# Side-chain replacements in a minibinder for 7,8-dihydroneopterin aldolase

The target was 7,8-dihydroneopterin aldolase from Ruficoccus.

Target sequence: MDSIQIDGIEAFGFHGVYAHERENGQNFTAHAKLSLPLGKVGRSDALADTVNYVEVIAVVREVLSGPAFDTLEAVAETASALILERFPLVCAVELTVVKPEAPIENFGGRVSVTVVRERGE

Starting binder sequence: GEEEREAAAERLKEEMREIFREYIASGKGKNVKRGMNELFKENREVINRFSADQQLELLALAGRIMEEARQ

Backbone model:
């Protein structure tokens, strides 16, 4: 299925269970893949025939900067559910949320969670 | 039903405003963020049943209150 990919959605947030996460915060990154048919808008060039990705970015940022969740899974679940309900043309969402500084001893990598949600699930 | 969800959403908005009023009275902005986190956590299941518009409205209100409390 055709898709719109939005990478590098950033917002400052306080998600997590550690005190420094809740007190100091960090800049979370999200990536969204929106699955929807693009043939009609490709022919019509009409904005009404597609999804306004500026609005999708705003929805994701509201969740990322909103009241804190304990887990990245809950952040991703909430944002993907809001996208599906708010943007009826979207058939499926693949949403990745990245924690920039995982509080893991001797670990220099990043942790991310990806959820895939389809309309009607 | 829908009337119950609307009443719950209005009740939550009022609780958010009360948290902000308590901050103004005490001058403790840190309490506002913690209060918002606790309110949303305590009401997670109810909020999840709200429409997307209701949920986004609550998030926007929470964001405005937390930003104003930051100084």
């Amino acid at each position: 299925m055709d898709s719109i990919q939005i990478d590098g959605i950033e917002a400052f947030g306080f998600h997590g269970v550690y005190a420094h996460e809740r007190e100091n915060g960090q800049n979370f990154t999200a990536h969204a893949k929106l699955s929807l048919p693009l043939g009609k808008v490709g022919r019509s060039d009409a904005l009404a025939d597609t999804v306004n990705y500026v609005e999708v970015i705003a929805v994701v940022r509201e969740v990322l900067s909103g009241p804190a969740f304990d887990t990245l899974e809950a952040v991703a679940e909430t944002a993907s559910a809001l996208i599906l309900e708010r943007f009826p043309l979207v058939c499926a969402v693949e949403l990745t949320v990245v924690k920039p500084e995982a509080p893991i001893e001797n670990f220099g990598g990043r942790v991310s969670v990806t959820v895939v949600r389809e309309r009607g699930e | 039903g829908e009337e119950e969800r609307e009443a719950a959403a209005e009740r939550l908005k009022e609780e958010m405003r009360e948290i902000f009023r308590e901050y103004i009275a005490s001058g403790k902005g840190k309490n506002v963020k913690r209060g918002m986190n606790e309110l949303f956590k305590e009401n997670r299941e109810v909020i999840n049943r709200f429409s997307a518009d209701q949920q986004l409205e609550l998030l926007a209100l929470a964001g405005r209150i937390m930003e104003e409390a930051r100084q």

All structures and binding effects described here are computed predictions, not measurements.

## K33R

K33, in the binder's second helix, rested against target F14 and hydrogen-bonded to the backbone of target R22. Replacing it with arginine was expected to help, and this mutant became the reference.

R33 kept those contacts and also bonded to the backbone of target E23. Arginine's broad guanidinium group can donate hydrogen bonds in several directions, which probably let it bridge neighboring backbone groups.

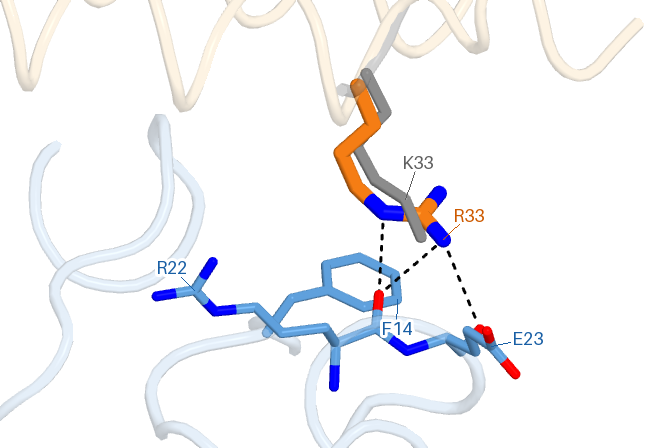
K33R beside target F14, R22 and E23, with the old side chain gray, the new one orange and target residues blue. The close-ups each come from a single predicted structure, whose polar contacts are dashed; the discussion ignores those that don't recur across predictions.

## L59H

Binder L59, in the third helix, lay against target V63. With histidine there, the modelled interaction got weaker, so leucine stayed.

H59 touched target P67 instead of V63, while binder L56 gained contact with target L82. A flat, polar ring was probably a poorer partner for valine than leucine's branched hydrocarbon.

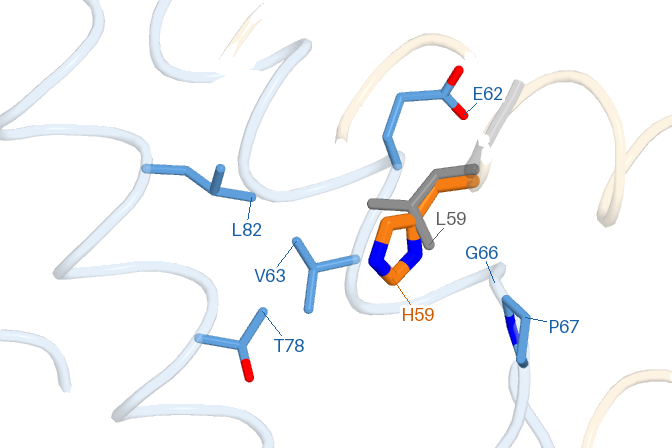
L59H with target E62, V63, G66, P67, T78 and L82.

## A62K

The methyl group of binder A62, also in the third helix, met target P67. Lysine was predicted to be severely damaging and was dropped.

The mutant could not be placed reliably on the target, so its contacts were unknown. A long, charged chain may not have fitted where the helix approached the proline.

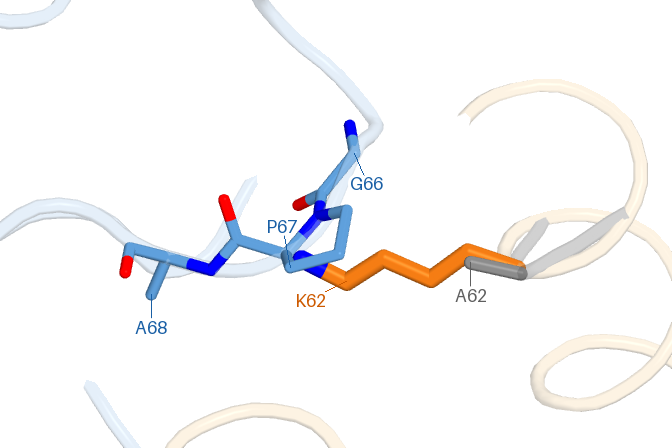
A62K laid onto the earlier design's pose, with target G66, P67 and A68.

## R34K

R34, in the binder's second helix, had no lasting contact with the target. Lysine was predicted to be tolerated, without benefit, and the reference stood.

K34 formed a salt bridge with target E23. Exposed charge pairs often gain little over contact with water, which may explain the lack of effect.

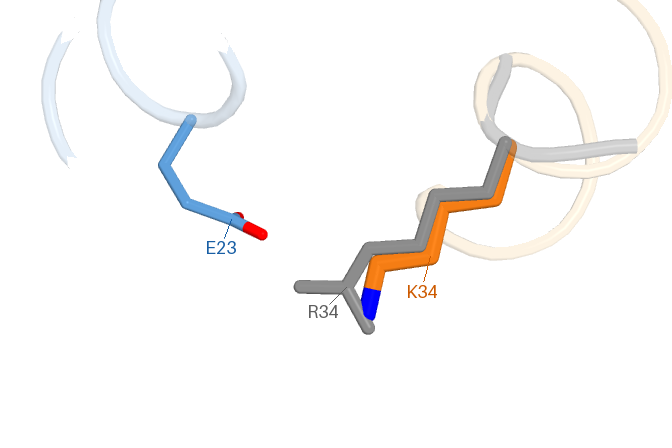
R34K near target E23.

## L56I

Binder L56, in the third helix, sat against target V59 and R86. Isoleucine left the modelled interaction essentially unchanged and was not adopted.

I56 kept target V59 and traded R86 for L82. Elsewhere, binder A52 picked up target R86, and binder K41 lost its salt bridge to target D70. The site apparently accepted either leucine isomer, with gains and losses balancing.

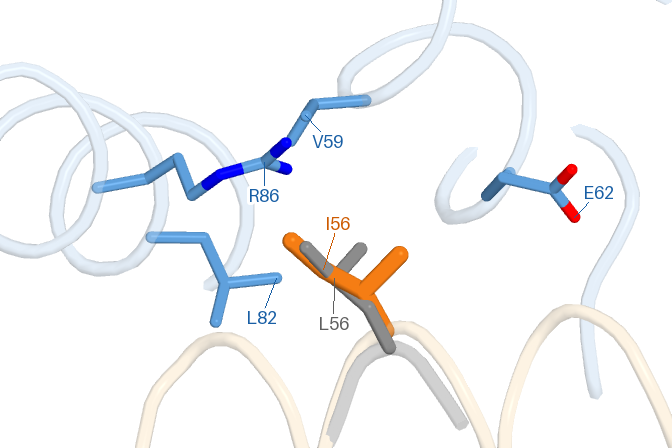
L56I among target V59, E62, L82 and R86.

## L59Q

Glutamine took the place of binder L59, the partner of target V63. This was expected to hurt badly, and the reference kept its leucine.

Q59 lay against target E62 rather than V63, and the backbone of binder A60 hydrogen-bonded to that glutamate. As with histidine, a polar side chain seemed unable to substitute for hydrophobic contact with the valine.

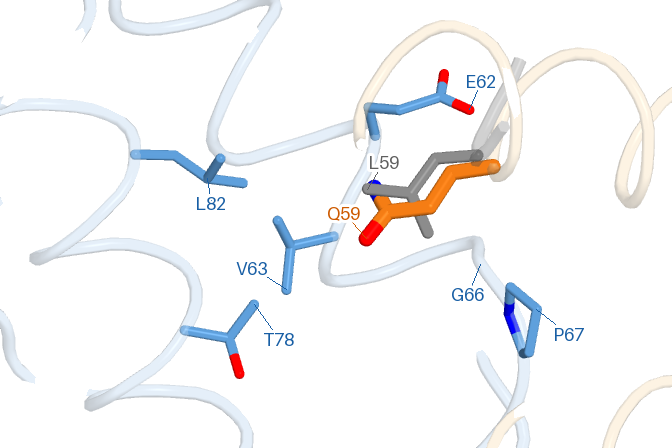
L59Q with target E62, V63, G66, P67, T78 and L82.

## K41R, S51L, L56F and A60L

In the binder, second-helix K41 paired with target D70, and loop residue S51 grazed target E85. On its third helix, L56 contacted target V59 and R86, and A60 brushed target E62. The combined replacements made the modelled interaction much weaker, and none was kept.

R41 retained the salt bridge but came near target R22, another positive charge. L51 remained marginal, F56 added target E62 to its contacts, and L60 leaned on E62 too. Binder L59 lost target V63. Charge repulsion or displacement by the bulkier residues could have been responsible, but the mutant did not separate these causes.

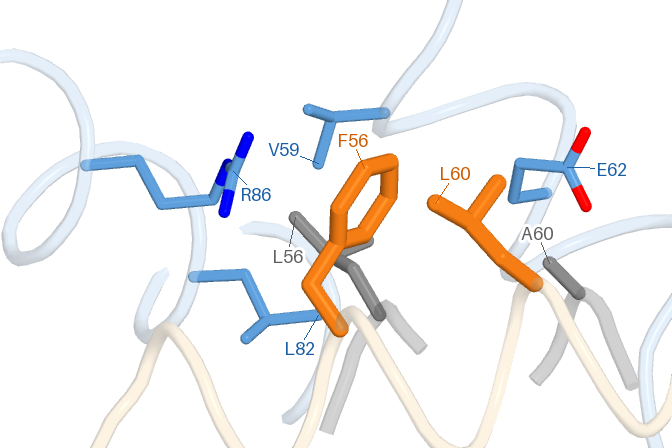
L56F and A60L with target V59, E62, L82 and R86.

## F40L, R44K, S51N and A52L

Binder F40 and R44, in the second helix, contacted target P67 and F69 respectively. Binder S51 skimmed target E85, while A52, in the third helix, nestled against that glutamate and bonded to it through the backbone. Together, the replacements were predicted to be highly damaging and were discarded.

No dependable binding arrangement emerged. Losing the aromatic ring against proline, or crowding the alanine's site, may have mattered, but no single replacement could be blamed.

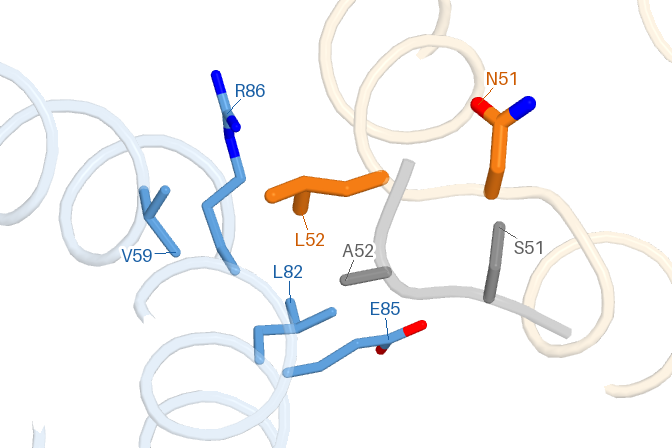
A52L and S51N with target V59, L82, E85 and R86.

## R33H

Binder R33 touched target F14 and bonded to the backbone of target R22 and E23. Histidine was expected to hurt, so arginine remained.

H33 preserved only the F14 contact. It was probably too short to reach the backbone, which lysine and, more extensively, arginine had engaged.

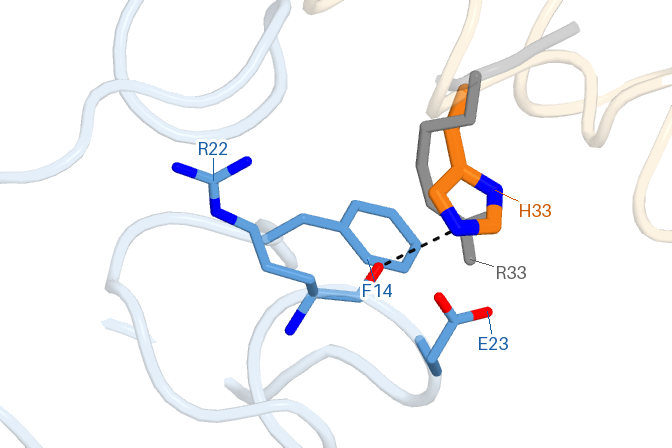
R33H beside target F14, R22 and E23.

## A62V

Valine replaced binder A62, which sat against target P67. The modelled interaction became far weaker, and alanine was retained.

V62 still met the proline, and binder L59 now touched it too, so the contacts alone did not explain the loss. Taken with the lysine mutant, the result suggested little room beyond a methyl group. Valine also suits helices less well than alanine does.

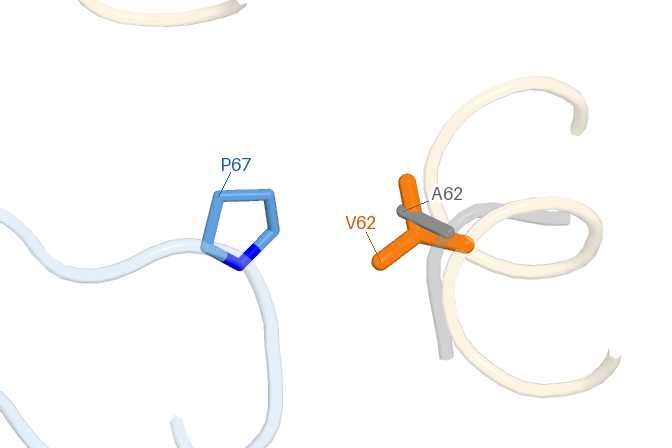
A62V next to target P67.

## E6D, N31D, A52S and L59F

Binder E6 and N31, in the first and second helices, had no persistent target partners. Binder A52 held target E85, and L59 contacted target V63. This combination was predicted to be damaging and was set aside.

D6 and D31 stayed out of contact. S52 kept its hold on target E85 and added packing and a hydrogen bond with target R86. F59 spread across target V63, P67 and T78, and binder L56 reached target E62. These richer contacts did not account for the outcome, and the responsible replacement remained unidentified.

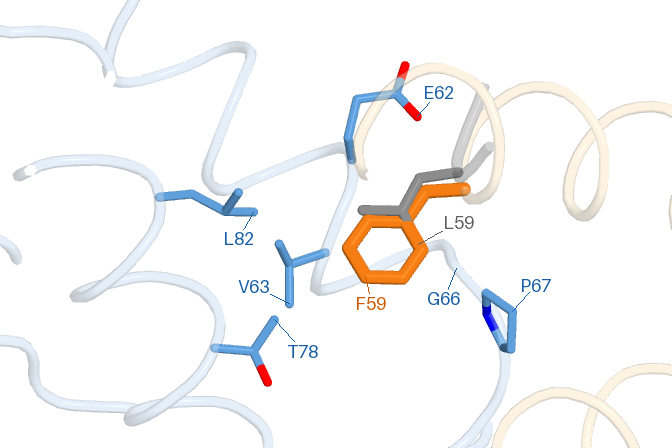
L59F with target E62, V63, G66, P67, T78 and L82.

## R34D

Aspartate reversed the charge of binder R34, which lacked a regular target partner. The change was expected neither to help nor to hurt, and it was not carried forward.

D34 was likewise unengaged. With arginine, lysine and aspartate faring alike, charge here seemed unimportant.

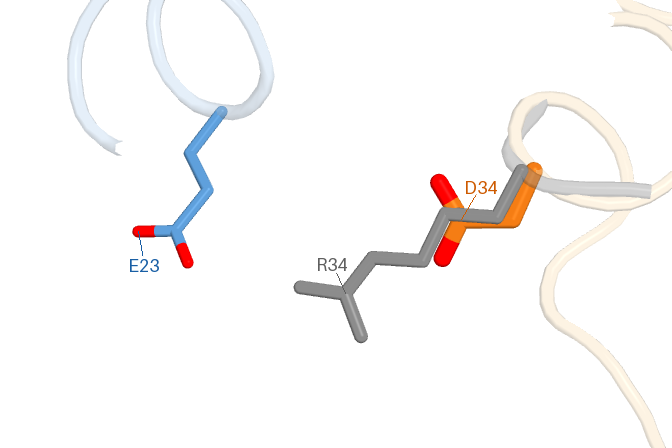
R34D near target E23.

## R33W, F40W, L56Y and A62I

Binder R33 engaged target F14, R22 and E23, binder F40 and A62 met target P67, and binder L56 touched target V59 and R86. Replacing them together was expected to hurt severely, leaving the reference unchanged.

The model gave no trustworthy placement. Every replacement added bulk at the interface, so crowding was plausible. Isoleucine at binder position 62 fitted the earlier pattern, although its effect was not isolated.

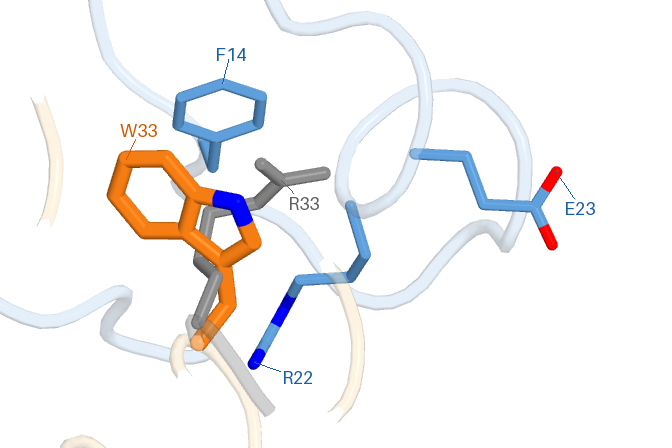
R33W beside target F14, R22 and E23.

## A9F, R21E, N37S and G63R

Binder A9 and R21, in the first helix, and G63, in the third, made no sustained target contact. N37, in its second helix, touched target A68 and bonded to that residue's backbone. The set was predicted to be advantageous, and this mutant became the reference.

F9 and E21 remained unengaged. S37 preserved the A68 interactions and added a hydrogen bond to target R22. R63 lay along target E62 and S65, forming a salt bridge with the glutamate. Binder M36 also gained target P67, while binder L56 and the backbone of A60 engaged target E62.

S37 and R63 were the likeliest contributors, and replacing glycine may have steadied the helix, but no replacement was tested alone.

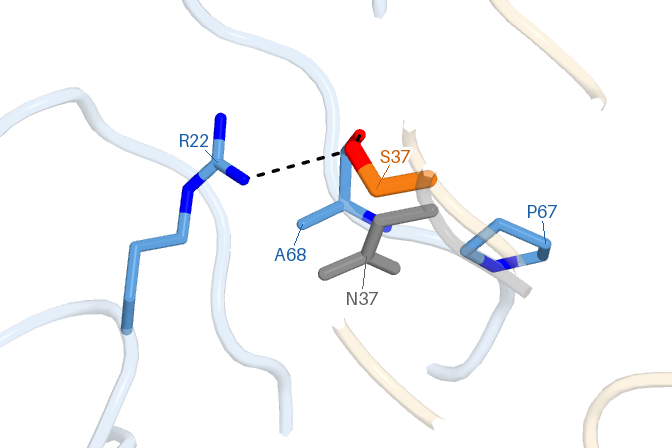
N37S with target R22, P67 and A68.

## R49S

R49, at the end of the binder's second helix, made no consistent contact with the target. Serine was predicted to be tolerated but no better, so it was not retained.

S49 also stayed clear of the target, which probably explained why losing the charge mattered little.

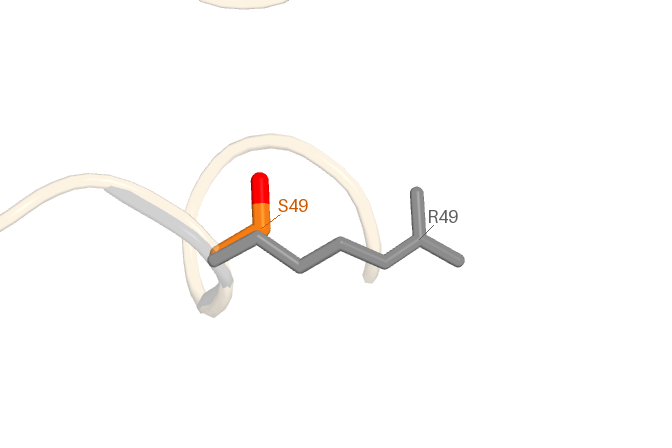
R49S, with no target residue close enough to be drawn.

## F50L

F50, in the loop before the binder's third helix, only grazed target E85. The modelled interaction stayed about the same with leucine, and the reference was kept.

L50 made similarly faint contact, suggesting that the aromatic ring contributed little to the interface.

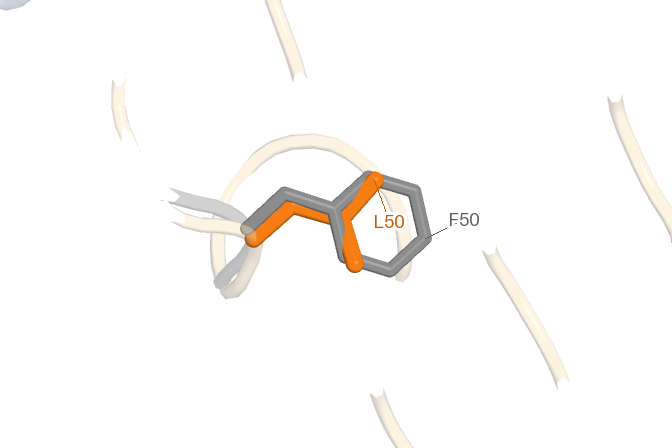
F50L, with no target residue near enough to be drawn.

## The resulting design

The best design overall carried A9F, R21E, K33R, N37S and G63R. Its interface was modelled with confidence, and it was predicted to bind better than the starting design.

Final binder sequence: GEEEREAAFERLKEEMREIFEEYIASGKGKNVRRGMSELFKENREVINRFSADQQLELLALARRIMEEARQ

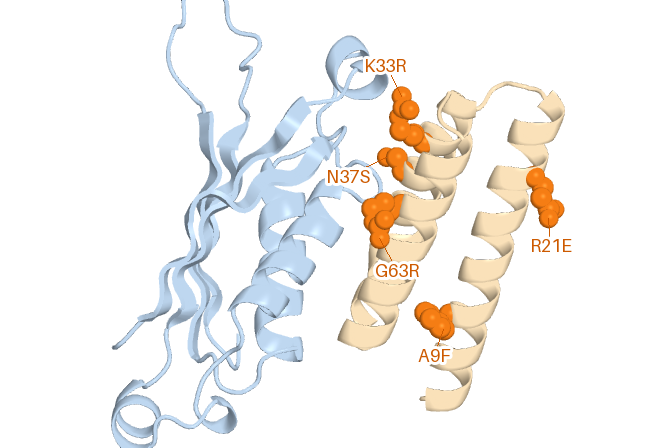
The whole final complex, with the target pale blue, the binder pale orange and side chains that differ from the start as orange spheres.

## What this target wants from a binder

The predictions favored a close, nonpolar fit around target P67, supplied by binder M36, F40, A62 and M66, with alanine preferred at position 62. On the neighboring target helix, they favored binder leucine at 59 against target V63, and leucine or isoleucine at 56 against target V59.

Among polar contacts, they favored a long hydrogen-bond donor, arginine, at binder position 33 for the backbone of target R22 and E23. Binder S37, bonding to target R22 and A68, and binder R63, pairing with target E62, were supported only as part of a group.

The remaining interface included binder K41 and R44 against target D70 and F69, and binder A52, D53 and Q55 against target E85, R86 and L82 respectively. Their individual importance was not established. Binder positions 34, 49 and 50 accepted the replacements tried.

The predictions argued against side chains larger than alanine at binder position 62, polar ones at 59, histidine at 33, and enlarging several interface residues at once.